Interviewer: The target is NrdH-redoxin from Verrucomicrobiota: MPDRTLKIRLFTKSYCGWCHEAIDWLESKGLTFDNLEVISDSSAMQELRDLTGRDMTPSIDVNGEILADFGVDELETWWKSKGFDKAI

The starting antibody Fv is: VH: QVELVQSGAEVKKPGESLKISCKGSGYDIIRLWTGWVRQAPGKGLEWMGIIHIKYSIIRYSPSFQGQVTISADKSISTAYLQWSSLKASDTAMYYCATTQKNNMTFHYWGQGTLVTVSS VL: DIALTQPASVSGSPGQSITISCTGTSSVILEYIPVSWYQQHPGKAPKLMIYDDSKRASGVSNRFSGSKSGNTASLTISGLQAEDEADYYCSSEDSSLDTGVFGGGTKLTVL

Here is the predicted structure of the unmutated complex.
Amino acid sequence: MPDRTLKIRLFTKSYCGWCHEAIDWLESKGLTFDNLEVISDSSAMQELRDLTGRDMTPSIDVNGEILADFGVDELETWWKSKGFDKAI
Amino acid sequence: QVELVQSGAEVKKPGESLKISCKGSGYDIIRLWTGWVRQAPGKGLEWMGIIHIKYSIIRYSPSFQGQVTISADKSISTAYLQWSSLKASDTAMYYCATTQKNNMTFHYWGQGTLVTVSS
Amino acid sequence: DIALTQPASVSGSPGQSITISCTGTSSVILEYIPVSWYQQHPGKAPKLMIYDDSKRASGVSNRFSGSKSGNTASLTISGLQAEDEADYYCSSEDSSLDTGVFGGGTKLTVL
Repeated sequence: MPDRTLKIRLFTKSYCGWCHEAIDWLESKGLTFDNLEVISDSSAMQELRDLTGRDMTPSIDVNGEILADFGVDELETWWKSKGFDKAI
Repeated sequence: QVELVQSGAEVKKPGESLKISCKGSGYDIIRLWTGWVRQAPGKGLEWMGIIHIKYSIIRYSPSFQGQVTISADKSISTAYLQWSSLKASDTAMYYCATTQKNNMTFHYWGQGTLVTVSS
Repeated sequence: DIALTQPASVSGSPGQSITISCTGTSSVILEYIPVSWYQQHPGKAPKLMIYDDSKRASGVSNRFSGSKSGNTASLTISGLQAEDEADYYCSSEDSSLDTGVFGGGTKLTVL
């Protein structure tokens, strides 16, 4: 069986407006996630760079699948394409 | 296509207030960052600040923090740039511009609003 | 005061190629942040030419190309034409402030 538990990490910047939209989307789905704020946490920034090659937020990691530098429309499309809507 | 239409040119005296507008059409600009860019006569482009109209999140360049007010009315897809007390050094062309994504790349630009402040 | 450094002017003859550089500072680290380039003719609004380091904006001639190496971005214009005479600005982000920045601009003269 596929793993139905989602481990979600959201890379954010404290001032990022698109990050706020991503947070709202996740919360509206009742999803729990780790908020990795990259300006105040240099380890999180380094991990963002390692995973994406960029310092761009929001970026999301769901069970090891990465979507970088996204808007909510892109997130919804990607979420369905990976089958994550079936885990909830 | 996004189309940005700015309010008309202004001739003002020092100490007067002013509010200029940037109205978007042809796309829902409330989901974009809308920015203001200053260009003094014969000078380069200066990034002033941005607003995310939907969430009312505003960021200013340090040079403009406290010098201007950026605001919006999302019901009419309009962003504003406002001074409480104009100075002669505020004489410049002011552009609004929007992004298509959450990076600071301005894909669409207004025609500009010339503000002249003279005594 | 300028976070992105550009040469003040460059010149070239019709048909030549030229390159305009844009170098970041410690607070604007271009290696990890996309760079864009704008063209501005006198009395006109700026026009986006290149975004995401190397992608041409819609309707922009393939004579315009962008590249980036380390902390320096470059705009290359091949086959110079008289209408290319304009001011060119690079732009990026200051991640520590989460704000945009412009370079000081480069005046291109076609001789």

Where does it sit?

Designer: VH covers target Y15 through E21, where a loop enters a helix, and forms salt bridges with target E21, D73 and E74. VL lies mainly against the target loop carrying R54, D55 and M56. Numbering is sequential along each chain. Every structure and outcome here is computed, not measured.

Interviewer: With that as the template, what does VH Y55->A do in CDR-H2?

Designer: Predicted binding is weaker. The tyrosine rests against H20 and E21 on the target helix, whereas alanine only grazes target G17. VH N102 also loses its hydrogen bond to the backbone of target T57. A methyl group is probably too small to cover this helix face.

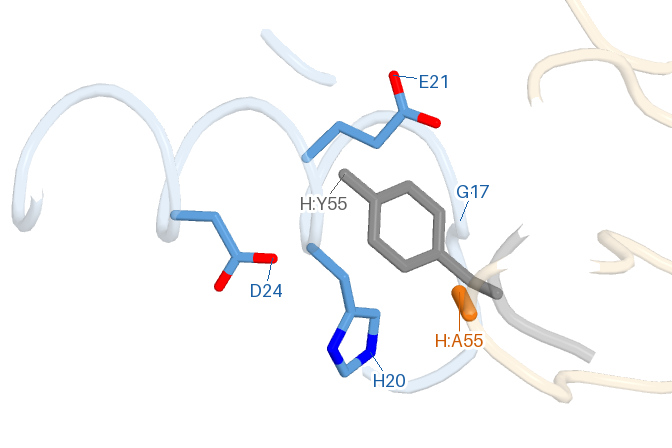
VH Y55->A, with the old side chain gray, the new one orange, and target G17, H20, E21 and D24 blue. These views use one predicted model apiece and draw its polar contacts as dashes; the text counts only contacts that most of the models share.

Interviewer: And VL Y32->E, in CDR-L1?

Designer: Predicted binding is far weaker. The tyrosine lies against target R49, R54 and D55, with a backbone-to-backbone hydrogen bond to D55. The mutant cannot be placed reliably, so any explanation is tentative, but an acid may be unwelcome beside D55 despite the nearby arginines.

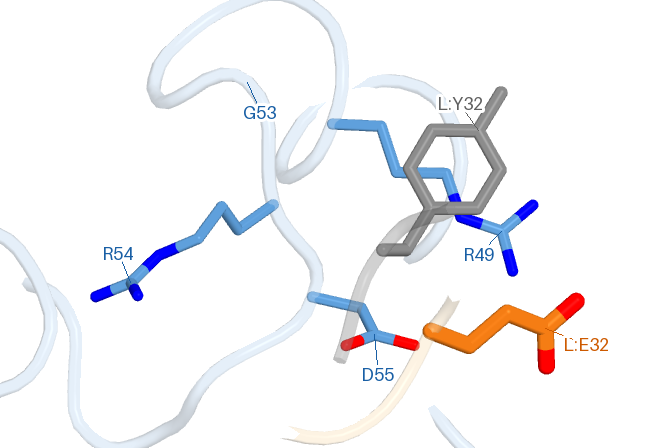
VL Y32->E with target R49, G53, R54 and D55.

Interviewer: What about VH W33->G, in CDR-H1?

Designer: Predicted binding is far stronger, and this mutant becomes the template. Tryptophan presses on target C16 and G17, while glycine just brushes target W18. VH R31, H52 and Y55 gain packing against target E21, W18 and D24, respectively, although VH N102 loses its contacts with target W18 and T57, and VL I33 leaves target D55. Removing the bulky ring may let neighbouring residues settle onto the helix.

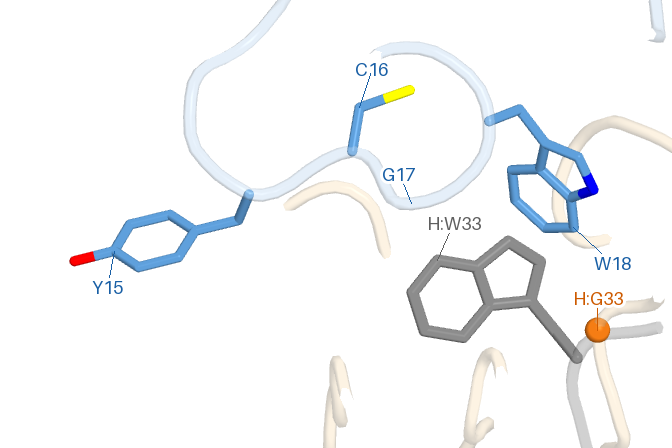
VH W33->G beside target Y15, C16, G17 and W18.

Interviewer: How does VH Q100->V fare in CDR-H3?

Designer: Predicted binding is about the same, so glutamine stays. Both residues hydrogen-bond to target W18 through their backbone, which needs no particular side chain. VH R31 loses its packing against target E21 at little apparent cost.

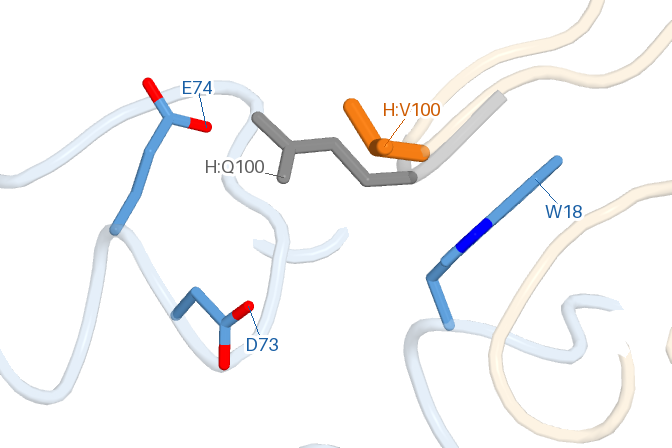
VH Q100->V with target W18, D73 and E74.

Interviewer: What happens with VL S95->F, in CDR-L3?

Designer: There is no real change in predicted binding. Phenylalanine keeps the backbone hydrogen bond to target K13, gives up serine's hydrogen bond to target D55, and spreads over a patch including target V38, I39, M45 and M56. VH N102 regains contacts, while VL E93 comes off target M56. Gains and losses may cancel, and the template keeps serine.

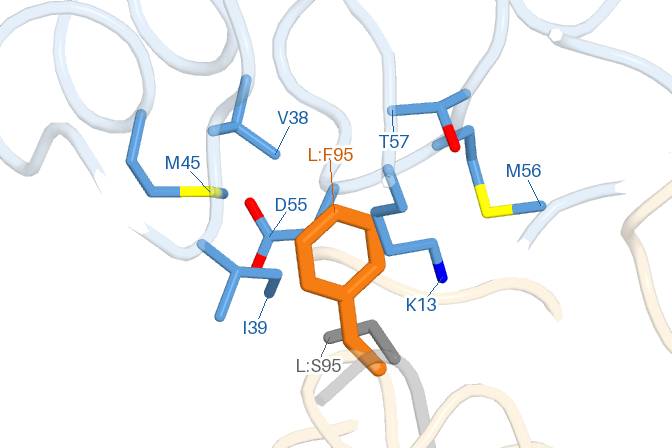
VL S95->F among target K13, V38, I39, M45, D55, M56 and T57.

Interviewer: And VL T99->I, in the same loop?

Designer: Predicted binding holds level, and the mutation is dropped. Neither side chain makes a lasting contact with the target, so the added hydrophobic surface presumably has nothing there to meet.

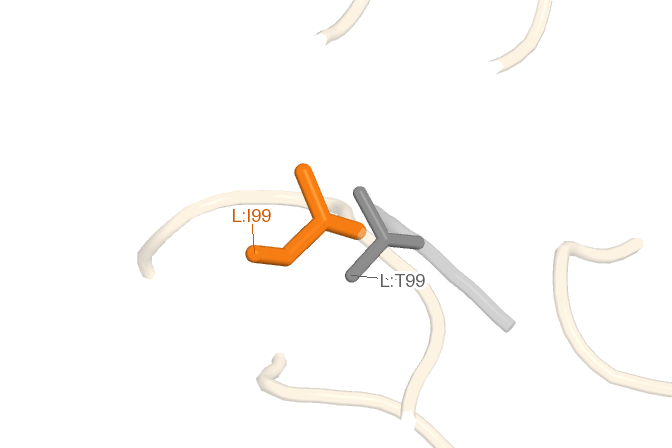
VL T99->I, with no target residue close enough to draw.

Interviewer: What does VH K54->V do in CDR-H2?

Designer: It leaves predicted binding much as it is. The lysine pairs with target E21 in the starting design, but in this template it only skims target D24, so there seems little to lose. Valine makes no stable contact, and VH R31 stops packing against target E21. Lysine stays.

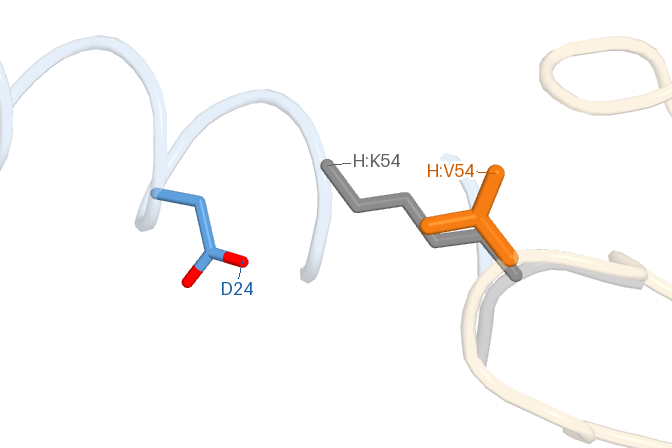
VH K54->V near target D24.

Interviewer: How about VL Y32->K, in CDR-L1?

Designer: Predicted binding is essentially unchanged, and tyrosine stays. Lysine loses the packing against target R49 and R54 but keeps both the packing and the backbone hydrogen bond with target D55. VL I33 gains target M56, while VL S95 loses its bond to target K13. The ring looks dispensable, which suggests that glutamate's problem is its negative charge.

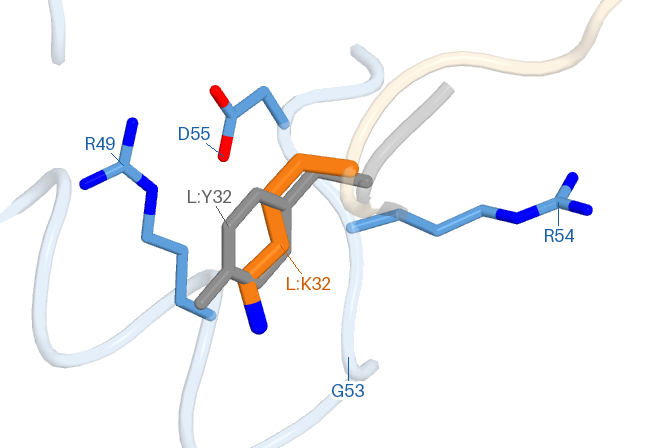
VL Y32->K with target R49, G53, R54 and D55.

Interviewer: And VH M104->F, in CDR-H3?

Designer: This mutant has stronger predicted binding and becomes the template. Methionine hardly reaches target M56, whereas phenylalanine packs against it, plausibly because a rigid aromatic face suits that sulfur-containing side chain. New hydrogen bonds join the VH R31 backbone to target W18 and VH N103 to the backbone of target Y15. Some contacts go, including VL E93 against target M56 and the VL S95 bond to target K13.

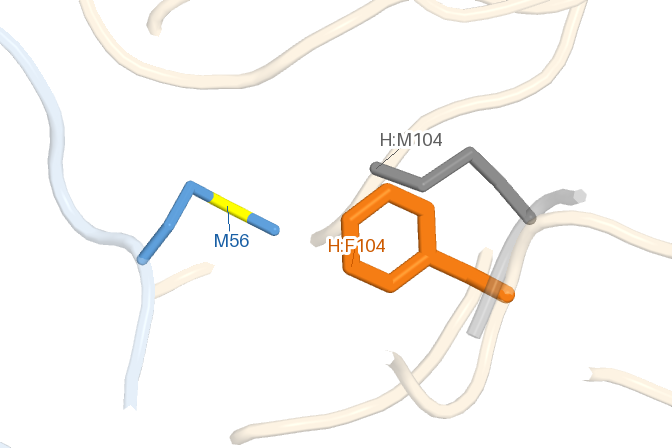
VH M104->F beside target M56, with the old binder laid onto the new pose.

Interviewer: What comes of VH I57->L, in CDR-H2?

Designer: Predicted binding is similar, so isoleucine stays. It touches target Y15 and H20, while leucine keeps only H20, and VH Y55 adds a hydrogen bond to the backbone of target E21. A hydrophobic side chain of equal size apparently serves as well.

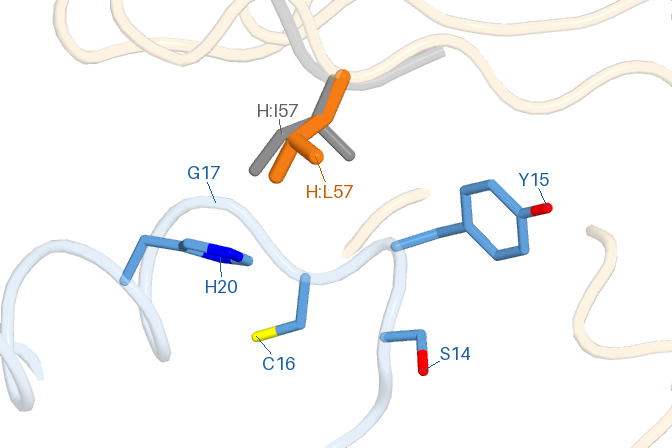
VH I57->L with target Y15, G17 and H20.

Interviewer: And VH N103->D, in CDR-H3?

Designer: That weakens predicted binding. Asparagine hydrogen-bonds to the backbone of target Y15. Aspartate loses that bond and brings a negative charge near target D69, while VH N102 and F104 both come away from target M56. Repulsion and the missing amide probably outweigh the gains elsewhere, such as a salt bridge between VH R31 and target D73.

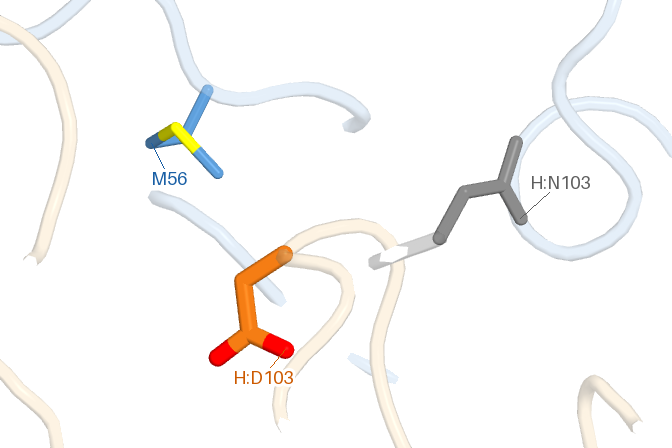
VH N103->D and target M56, with the old binder laid onto the new pose.

Interviewer: What about VH Q100->R, in the same loop?

Designer: Predicted binding is weaker. Its own backbone bond to target W18 survives, but the VH R31 bond to W18, the VH N103 bond to target Y15 and the VH N102 packing against target M56 all disappear. The large guanidinium group may unsettle the surrounding loops.

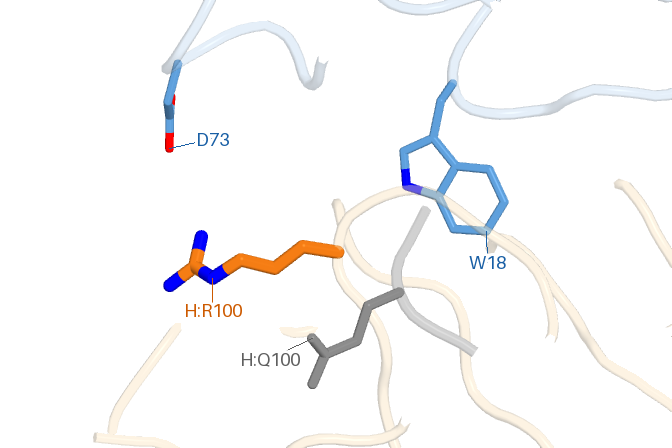
VH Q100->R near target W18 and D73.

Interviewer: And VH Q100->K?

Designer: Predicted binding is about level with the template, which keeps glutamine. The backbone bond to target W18 persists, as do the surrounding contacts. Since lysine and valine are both tolerated, arginine's cost more likely comes from its shape than from charge alone.

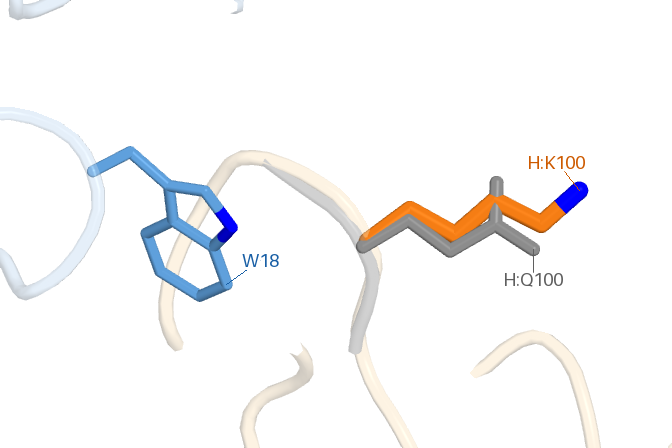
VH Q100->K near target W18.

Interviewer: What does VL S95->K do in CDR-L3?

Designer: It gives weaker predicted binding. Serine's hydrogen bond to target D55 becomes a salt bridge, but the lysine also approaches positively charged target R49, and VL I33 loses its packing against D55. Phenylalanine is tolerated here on the earlier template, so repulsion seems a likelier cause than size.

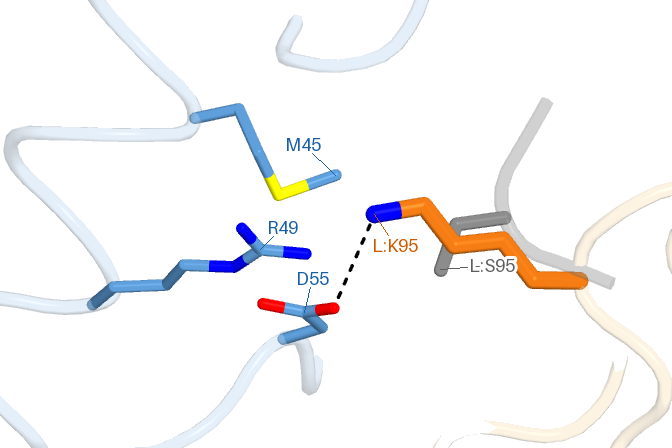
VL S95->K with target M45, R49 and D55.

Interviewer: How does VH I57->S fare in CDR-H2?

Designer: Binding is predicted to be weaker. Isoleucine's packing against target Y15 and H20 dwindles to glancing contacts. The hydrogen bonds from VH R31 and N103 to target W18 and Y15 also go, as does the VH N102 contact with target M56. Unlike leucine, serine seems too small and polar to support this part of the interface.

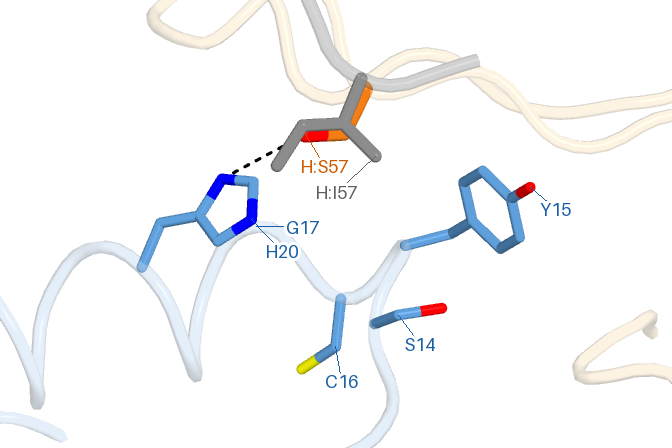
VH I57->S with target Y15, G17 and H20.

Interviewer: And VL E93->Y, in CDR-L3?

Designer: Predicted binding weakens. Glutamate forms a salt bridge with target K13, which tyrosine replaces with a hydrogen bond while packing against target M56. Contacts shift in VH too: K101 leaves target F70, and N102 trades target M56 for C16 and W18. A neutral hydroxyl is probably a poor substitute for the charge pair.

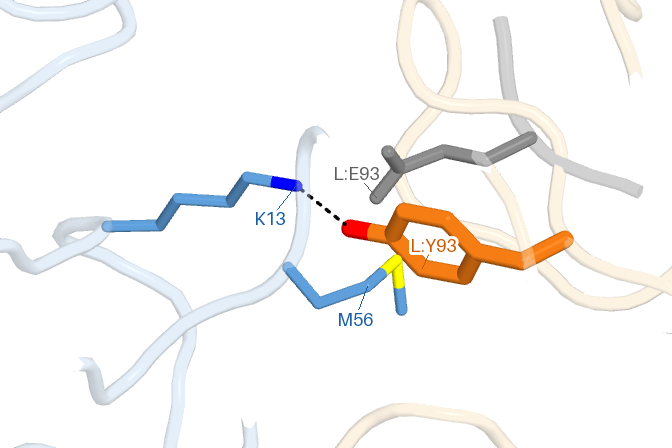
VL E93->Y beside target K13 and M56.

Interviewer: What about VL D98->N, in the same loop?

Designer: Predicted binding hardly moves, so aspartate stays. It lies against target K13 and I39, while asparagine lies against K13 and Y15 and hydrogen-bonds to the Y15 backbone. VL S95 also gains contacts with target K13 and D55. Why these additions bring no benefit is unclear from the contacts.

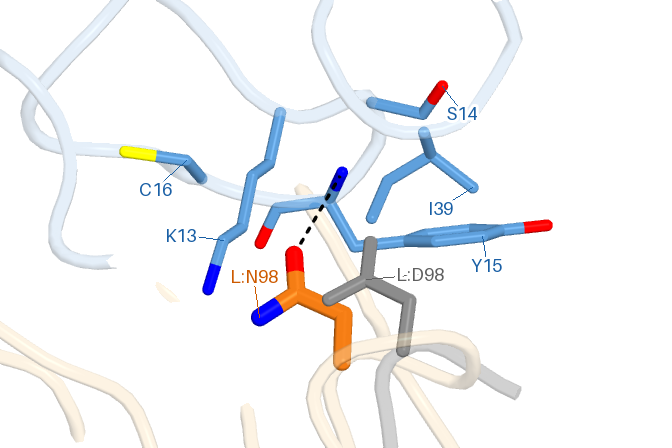
VL D98->N with target K13, Y15 and I39.

Interviewer: And VL E93->F?

Designer: The mutant's predicted binding is weaker. Phenylalanine meets target M56 but offers target K13 no polar partner. VH R31 and Q100 lose their backbone bonds to target W18, though VH N103 gains a bond there, and VL D52 ends up near the like charge of target D69. Both aromatic replacements point to the salt bridge as the feature worth keeping.

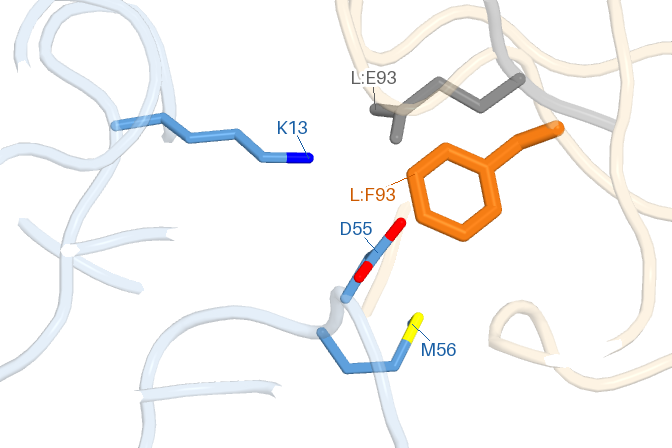
VL E93->F beside target K13, D55 and M56.

Interviewer: Which design is best overall?

Designer: The one carrying VH W33->G/M104->F. Its predicted binding is far stronger than the starting design's, and its interface is modelled with confidence: VH: QVELVQSGAEVKKPGESLKISCKGSGYDIIRLGTGWVRQAPGKGLEWMGIIHIKYSIIRYSPSFQGQVTISADKSISTAYLQWSSLKASDTAMYYCATTQKNNFTFHYWGQGTLVTVSS VL: DIALTQPASVSGSPGQSITISCTGTSSVILEYIPVSWYQQHPGKAPKLMIYDDSKRASGVSNRFSGSKSGNTASLTISGLQAEDEADYYCSSEDSSLDTGVFGGGTKLTVL

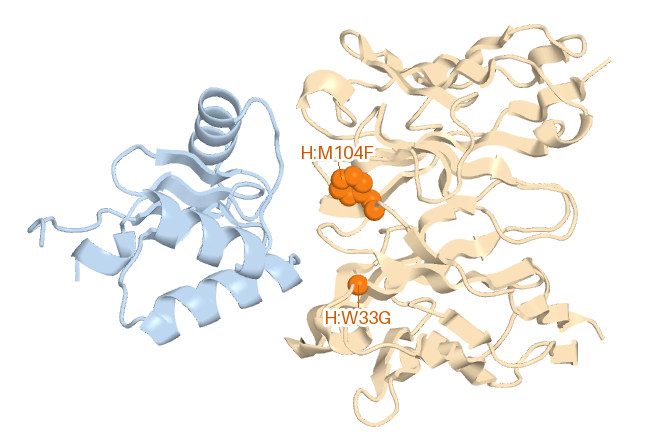
The whole final complex, with the target pale blue, the binder pale orange and the changes at VH W33->G/M104->F as orange spheres.

Interviewer: What does this target want from a binder?

Designer: Along the target helix from G17 to D24, the predictions favor glycine over tryptophan at VH 33, flanked by side chains that cover the surface: tyrosine at VH 55 and isoleucine or leucine at VH 57. They favor phenylalanine at VH 104 against target M56, a neutral amide at VH 103 for the backbone of target Y15, and an acid at VL 93 for target K13. VL D52 and D53 pair with target R54, and VH K101 with target E74, though no mutant tests them.

VL 32 and VH 100 hydrogen-bond through their backbones and accept some variety, but the predictions disfavor glutamate at the former and arginine at the latter. They also argue against placing a charge near a like charge on the target, as with aspartate at VH 103 or lysine at VL 95, even when a new salt bridge comes with it.